# A nanobody against a Streptomyces recombinase

The surface covered here combines a helix and the loop after it, neighbouring strands, and stretches near both ends of the chain. It belongs to a recombinase family protein from the Streptomyces violaceusniger group, possibly a single domain. All structures and outcomes were computed, and none was checked by experiment.

Target: MTDDAPAFVFIYDREFADDAESSESRISACREYARLMGWEVAGQWVEPQGSGNRLNWRGMAAAMAHQGNGRKAICLVSGWDRISIDPQEWVALRRLVHRAGGMCWSVDTASSVS

Starting nanobody: QVQLVETGGGLVQPGGSLRLSCTASGFIVLDATNTWYRQAPGKQRELVAVIFPNTDKANYTDSVRGRFTISRDNTKNMVYLQMNSLKPEDTAVYYCNVPGNGSWGQGTQVTVSS

The two are predicted to dock like this:
Amino acid sequence: MTDDAPAFVFIYDREFADDAESSESRISACREYARLMGWEVAGQWVEPQGSGNRLNWRGMAAAMAHQGNGRKAICLVSGWDRISIDPQEWVALRRLVHRAGGMCWSVDTASSVS
Amino acid sequence: QVQLVETGGGLVQPGGSLRLSCTASGFIVLDATNTWYRQAPGKQRELVAVIFPNTDKANYTDSVRGRFTISRDNTKNMVYLQMNSLKPEDTAVYYCNVPGNGSWGQGTQVTVSS
């Protein structure tokens, strides 16, 4: 990766009933990762347990498009499973972020998916 | 993707020192952010140190700040992690990585045991 930092980062987390770690713990891991990478966190979005409509994801993507003003932004998650384990849903959700001018990044793999 | 090889791990007593090395085939270390991660038994991999490409500035987690130093050797295309004042809590498999690379080496085991 280059030395170009994103314009900002939004942290996204999604709660499941049987999570081994709390949402607070996963969000803290994302904040520490962003700090170490020199990335500015501009917002935090949490999809509550049982939410199927992804209002927070959609709100995050809309905010990303508005605040990004054509510059690159990152949706930061602790692991890819926080976005989705369903491949079709994953692609659809990633597309919303990509259209907003951003990309998704996972702390546990230290990688993006375009 | 780049192949990364970690070396320099071993068994050491508390208070001891080790220097880890990271070599990369076919990749220019100078032009990228380089990182060290560690994974303790039963835990997720965590980022512990970052070195930035242009300024050689570095960031560290609080648990290793002041004890660990990430550095690079531009002439050898190598990245190092100097670990001083080692504690049992530092026991882990250590990995180097370039964010966005997508693959991990085998890592190098560091064991700090009284």
């Amino acid at each position: 990766m280059t030395d170009d930092a994103p314009a900002f980062v939004f942290i996204y987390d999604r709660e499941f009933a049987d999570d081994a770690e709390s949402s607070e713990s996963r969000i803290s891991a994302c904040r520490e990762y962003a700090r170490l990478m020199g990335w500015e966190v501009a917002g935090q979005w949490v999809e509550p347990q049982g939410s199927g409509n992804r209002l927070n994801w959609r709100g995050m993507a809309a905010a990303m498009a508005h605040q990004g003003n054509g510059r690159k932004a990152i949706c930061l998650v602790s692991g890819w499973d926080r976005i989705s384990i369903d491949p079709q849903e994953w692609v659809a959700l990633r597309r919303l972020v990509h259209r907003a001018g951003g990309m998704c990044w996972s702390v546990d793999t230290a990688s993006s998916v375009s | 993707q780049v192949q990364l090889v970690e070396t320099g791990g071993g068994l050491v007593q508390p208070g001891g020192s080790l220097r880890l090395s990271c070599t990369a085939s076919g990749f220019i270390v100078l032009d990228a952010t380089n990182t060290w991660y560690r994974q303790a038994p039963g835990k997720q991999r965590e980022l512990v140190a970052v070195i930035f490409p242009n300024t050689d500035k570095a960031n560290y987690t609080d648990s290793v700040r002041g004890r660990f130093t990430i550095s690079r050797d531009n002439t050898k295309n190598m990245v190092y992690l100097q670990m001083n004042s080692l504690k049992p809590e530092d026991t882990a498999v250590y990995y180097c990585n370039v964010p966005g690379n997508g693959s991990w080496g085998q890592g190098t085991q560091v064991t700090v045991s009284s």

Numbering is sequential along each chain, not by an antibody scheme. Substitutions were always in the binder, mostly in its three binding loops, CDR1 to CDR3. The starting design, which had no reliable pose on the target, served as the first lead.

## CDR3 and CDR2

The binder with P99D/G100D was predicted to underperform the current lead. Two acids replaced a rigid proline and a flexible glycine in CDR3. Neither design had a dependable pose, so contacts could not explain the difference.

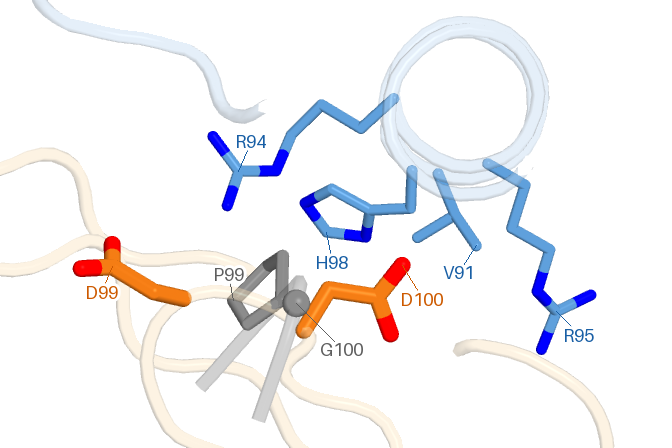
P99D/G100D near target Arg94 and Arg95, with the old binder overlaid on the new pose, old side chains gray, new ones orange and target residues blue. Each close-up shows one of several predicted models, with close polar atoms joined by dashes; the description keeps to bonds found in a majority of the models.

In the F52L/G102N variant, the modelled hold on the target was stronger, and it became the current lead. A defined pose emerged, with Leu52 in CDR2 grazing target Met37 and Asn102 in CDR3 brushing target Ser111 and Ser112. Such light contacts did not reveal which substitution mattered.

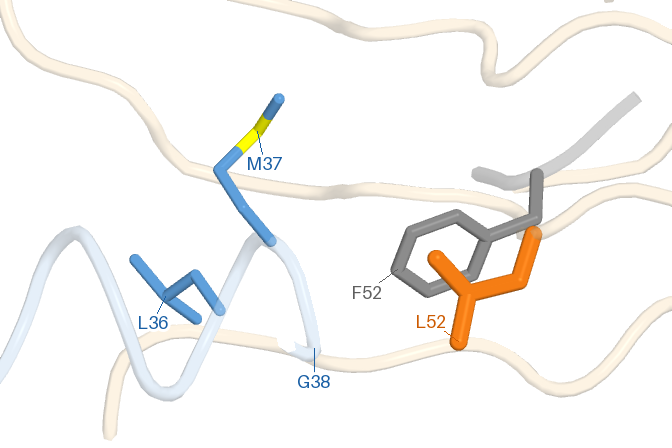
F52L beside target Leu36, Met37 and Gly38.

## The target helix and the surrounding loops

Variant T33L/V50Y behaved in the predictions as a severely compromised binder. Binder Thr33 in CDR1 had skimmed target Met37, while Val50 in CDR2 had packed against target Leu36 and Met37. With both side chains enlarged, no reliable pose remained, perhaps through crowding.

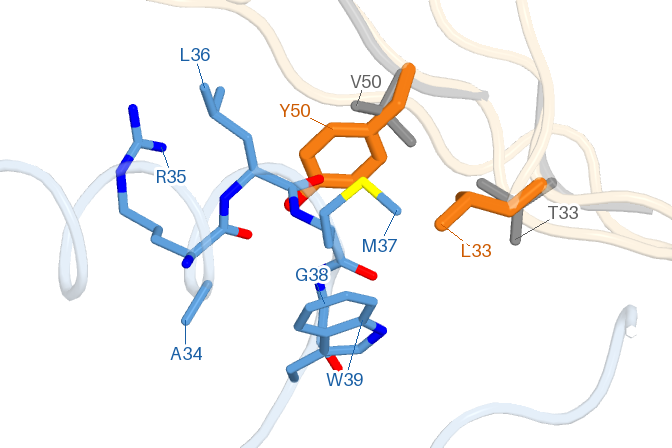
T33L/V50Y overlaid on the earlier pose, near target Leu36 and Met37.

After D31L/N54G, the predicted affinity was lower. Asp31 in CDR1 had grazed target Asp3, whereas Leu31 grazed target Met1. Position 54 in CDR2 made no lasting contact either way. These marginal contacts left the decline unexplained.

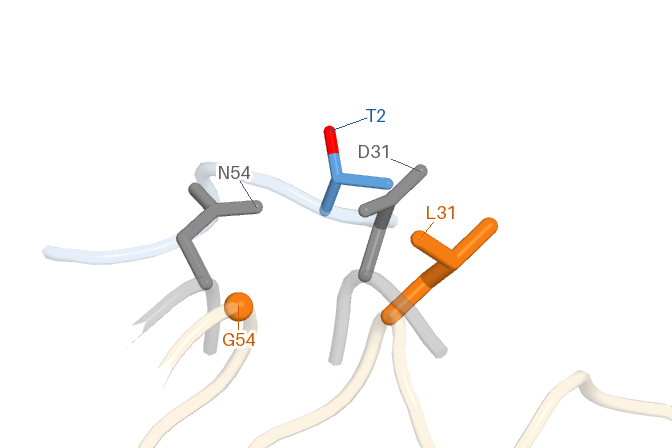
D31L/N54G with target Thr2.

The binder with V50S/G100V was predicted to fall far short of the current lead. Val50's packing on target Leu36 and Met37 and Gly100's faint touch on target Trp105 gave way to an uncertain pose. Small, polar serine would be a poor replacement in a hydrophobic contact, although Val100 may have contributed.

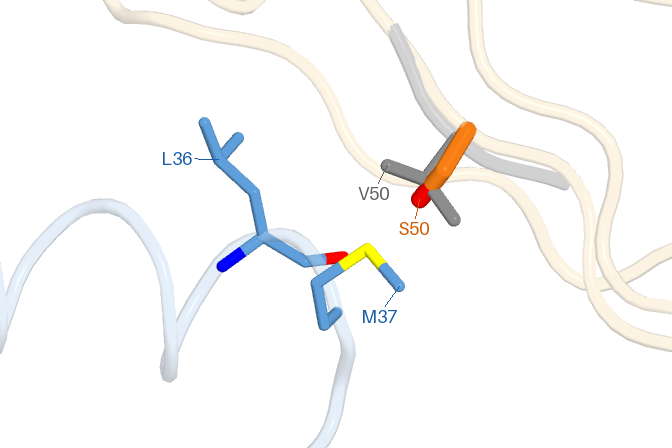
V50S overlaid on the earlier pose, near target Leu36 and Met37.

In the T35I/G100R variant, the computed hold was much weaker, with no settled pose. Binder Thr35 in CDR1 had packed on target Met37. Isoleucine kept its branching but added bulk and removed the hydroxyl, while arginine put a charge where Gly100 had skirted target Trp105. Either could have been responsible.

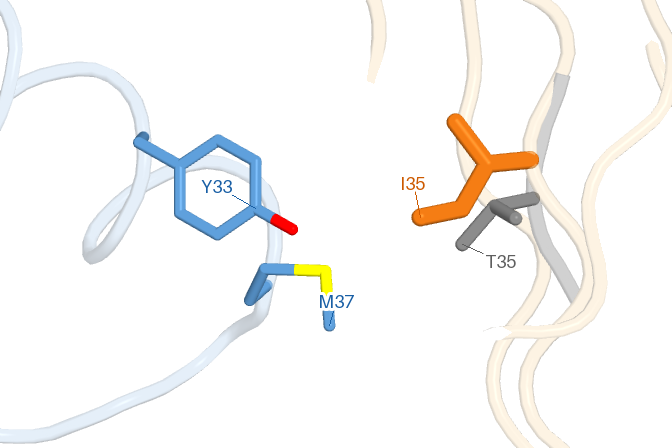
T35I with target Tyr33 and Met37.

Variant T33I/N102G was modelled as a much poorer binder. The light contacts of binder Thr33 with target Met37, and of Asn102 with target Ser111 and Ser112, disappeared with the pose. Restoring Gly102 undid part of the earlier gain's pair, but losing the threonine hydroxyl could equally have mattered.

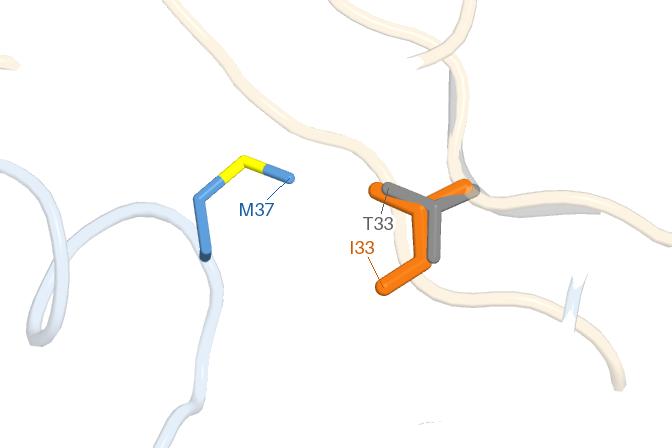
T33I overlaid on the earlier pose, near target Met37.

After A32N/N59W, the expected affinity was far lower, and the placement became uncertain. Ala32 in CDR1 had only brushed target Asp3, but Asn59 in CDR2 had packed on target Leu36 and hydrogen-bonded to its backbone. A bulky tryptophan probably could not reproduce that amide's geometry.

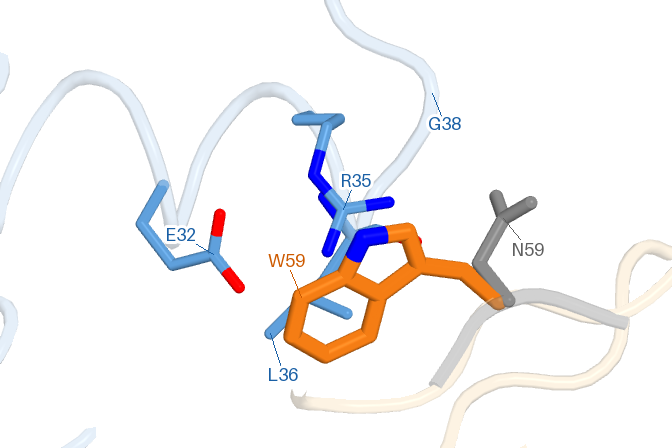
N59W overlaid on the earlier pose, near target Arg35 and Leu36.

The binder with D31A/P99L was predicted to trail the current lead badly and had no firm pose. Asp31 had scarcely reached target Asp3, whereas Pro99 had packed on target Met37 and Trp105. Leucine is also hydrophobic, so its longer reach or freer backbone may have been at fault.

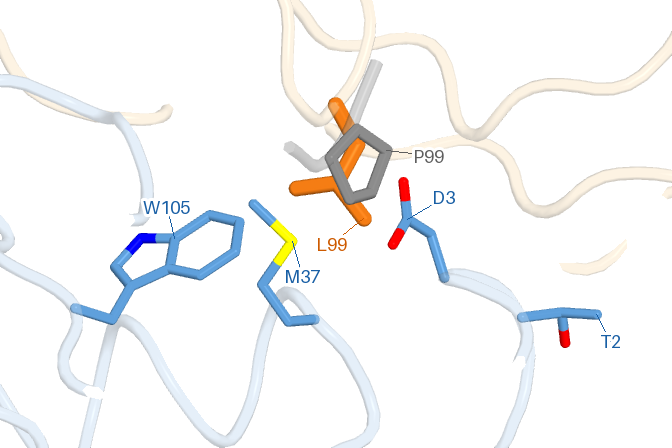
P99L with target Met37 and Trp105.

In the V50F/N102D variant, the modelled hold was far weaker, and the pose was lost. An aromatic ring replaced the valine lying against target Leu36 and Met37, and an acid replaced the amide beside target Ser111 and Ser112. Crowding and unpaired charge were both plausible causes.

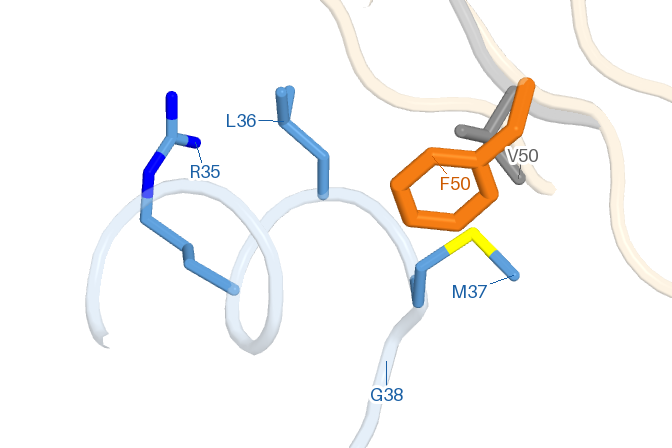
V50F overlaid on the earlier pose, near target Leu36 and Met37.

Variant T33F/T35L behaved computationally as a greatly impaired binder. Both CDR1 threonines had met target Met37, the first lightly and the second closely. Their larger replacements yielded no trustworthy pose, suggesting that hydrophobicity could not make up for poor fit.

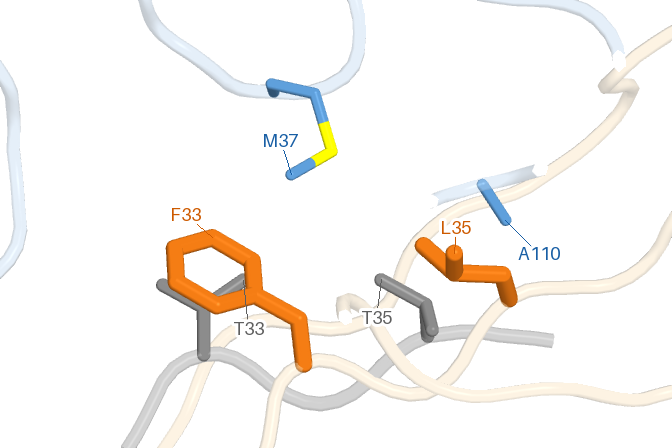
T33F/T35L with target Met37 and Ala110.

After F27L/V50Y, the predicted affinity dropped sharply. Phe27 in CDR1 had packed on target Met1, and Val50 on target Leu36 and Met37, but the variant had no clear placement. Tyr50 had now fared badly with two different partners, pointing to limited room there.

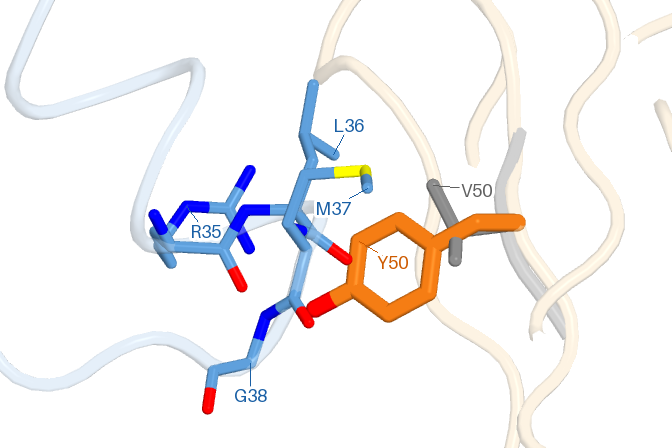
V50Y overlaid on the earlier pose, near target Leu36 and Met37.

## The target's chain ends and strands

The binder with A32Y/N102P was expected to bind less well than the current lead. Ala32's slight contact with target Asp3 and Asn102's with target Ser111 and Ser112 vanished along with a reliable pose. Tyrosine added bulk and proline constrained CDR3, but their effects could not be separated.

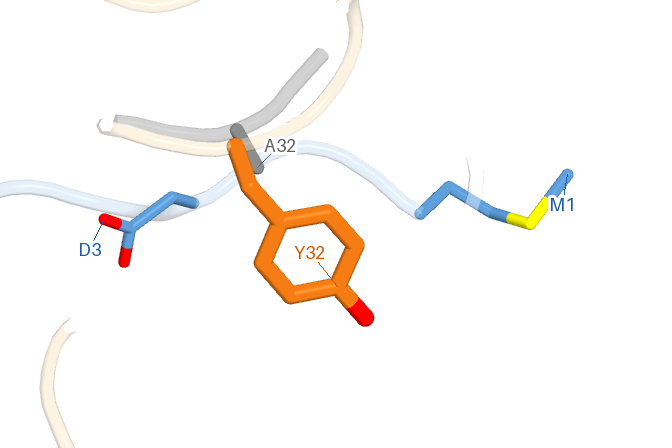
A32Y with target Met1 and Asp3.

In the P99T/N102S variant, the computed hold was much weaker, and the pose was unresolved. Threonine brought a hydroxyl to where Pro99 had packed on target Met37 and Trp105, possibly a poor match for that nonpolar patch. Serine also shortened the side chain facing target Ser111 and Ser112.

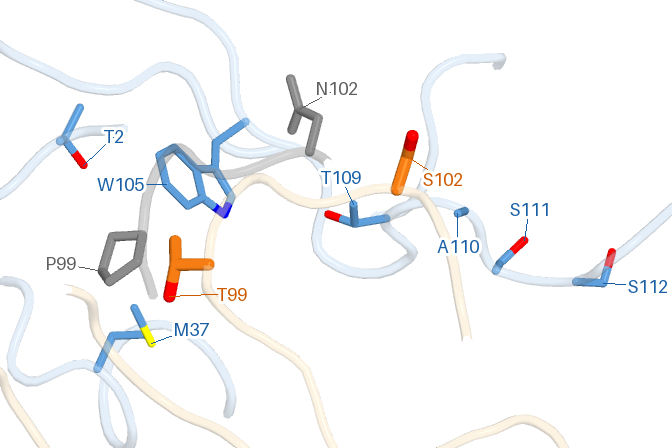
P99T/N102S with target Met37, Trp105, Ser111 and Ser112.

Variant T55S/G100Y was predicted to be an improved binder and became the current lead. Position 55 in CDR2 had no steady contact before or after. Where Gly100 had merely grazed target Trp105, Tyr100 packed on target Asp4, Lys72, Met103 and Trp105 and hydrogen-bonded to the Asp4 backbone. Binder Asn102 settled against target Ser111, while Pro99 lost its packing on Trp105.

The broad ring probably covered surface that glycine left empty, as aspartate, valine and arginine may have been unable to do. Ser55 was carried forward too, and its share was not isolated.

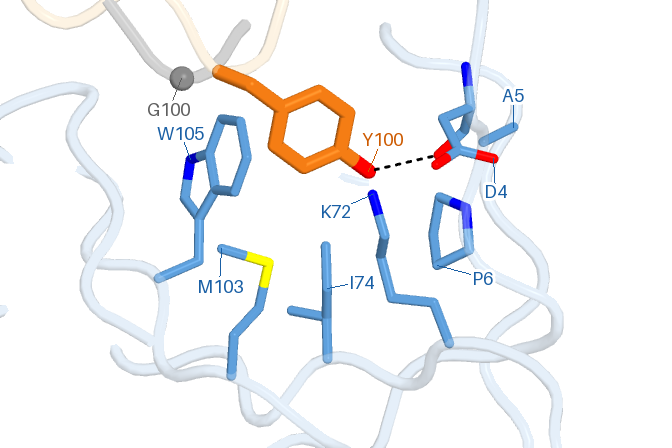
G100Y with target Asp4, Lys72, Met103 and Trp105.

After T35Y/P99K, the modelled affinity was far lower. Binder Thr35 and Pro99 had both packed on target Met37. A large ring and a charged side chain probably fitted poorly around that methionine, and no dependable pose survived.

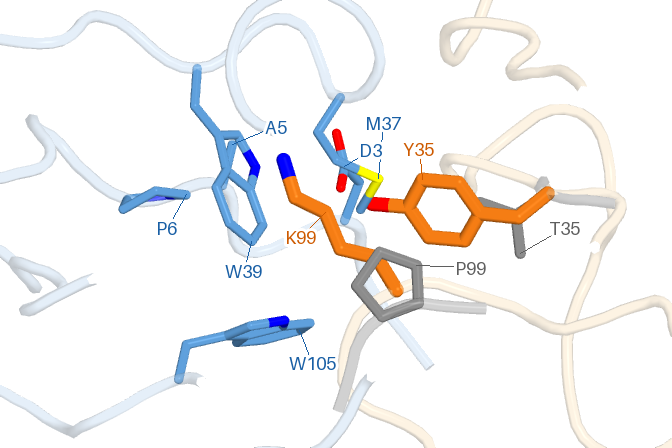
T35Y/P99K overlaid on the earlier pose, near target Met37 and Trp105.

The binder with T35W/V50F was predicted to underperform the current lead by a wide margin. Binder Thr35 had rested on target Met37, and Val50 on target Leu36 and Met37. Two aromatic replacements left the placement undefined, again consistent with crowding.

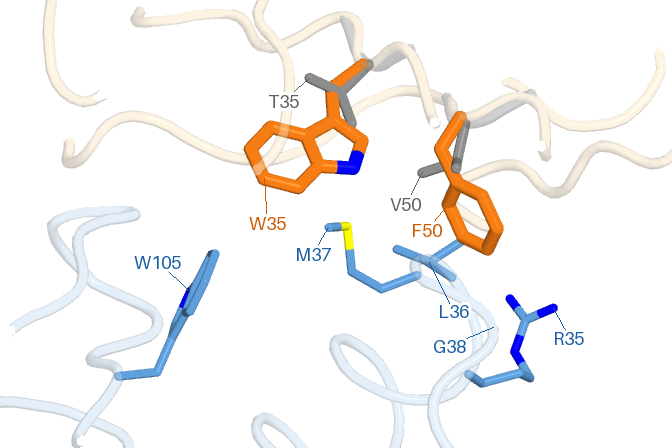
T35W/V50F overlaid on the earlier pose, near target Leu36 and Met37.

In the A32R/P99V variant, the predicted hold was stronger, making it the current lead. Ala32 had by then no steady contact, whereas Arg32 formed a salt bridge with target Asp4. Pro99 had packed only on target Met37, while Val99 also reached target Asp4 and Trp105. Binder Thr33 gained hydrogen bonds to Asp4, one through the backbone. In exchange, binder Phe27 and Val98 left target Met1, and Asn102 stopped packing on target Ser111.

Arginine offered a positive charge that asparagine and tyrosine had lacked, and valine was compact and nonpolar, unlike the other replacements at 99. Both may have helped, but neither was tested alone.

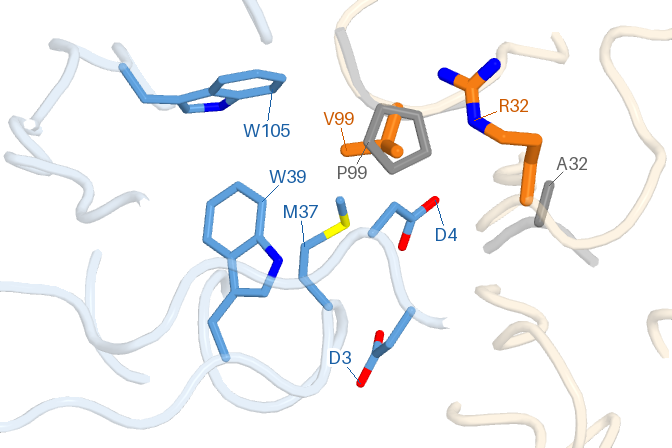
A32R/P99V with target Asp4, Met37 and Trp105.

## The whole interface

This last lead was the best design overall, carrying A32R/F52L/T55S/P99V/G100Y/G102N. It was predicted to bind far better than the start, with moderate confidence in the interface.

Final nanobody: QVQLVETGGGLVQPGGSLRLSCTASGFIVLDRTNTWYRQAPGKQRELVAVILPNSDKANYTDSVRGRFTISRDNTKNMVYLQMNSLKPEDTAVYYCNVVYNNSWGQGTQVTVSS

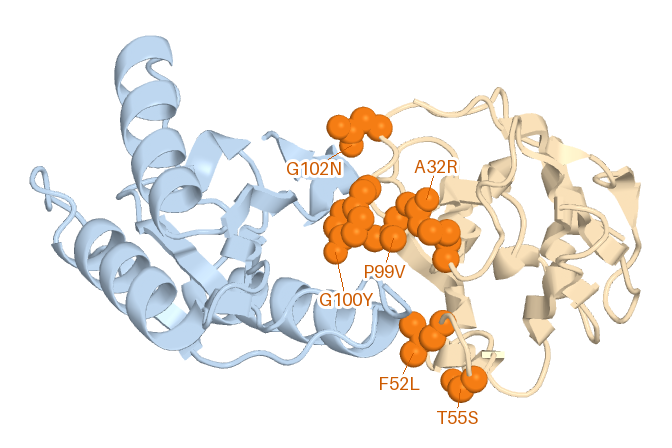
The final complex, with the target pale blue, the binder pale orange and side chains differing from the start as orange spheres.

The predictions favored compact side chains around target Leu36 and Met37: binder Thr35, Val50 and Val99, with Asn59 bonding to the Leu36 backbone. Target Asp4 was served by a positive charge at binder position 32 and hydrogen bonds from binder Thr33. Position 100 suited tyrosine, which covered target Met103 and Trp105 and hydrogen-bonded to target Lys72 and the Asp4 backbone. Binder Asn102 bonded to the backbone of target Ser112.

The untested framework also contributed. Binder Tyr37 and Leu47 packed on target Tyr33, binder Trp104 lay on target Ala110, and binder Tyr60 made a backbone hydrogen bond with target Arg35. Binder Arg65 sat near that same arginine, a possible repulsion.

Since all substitutions came in pairs, the cautions remain inferences. The predictions favored avoiding extra bulk at binder positions 33, 35, 50 and 59, serine at 50, polar or long side chains at 99, and loss of the asparagine at 102.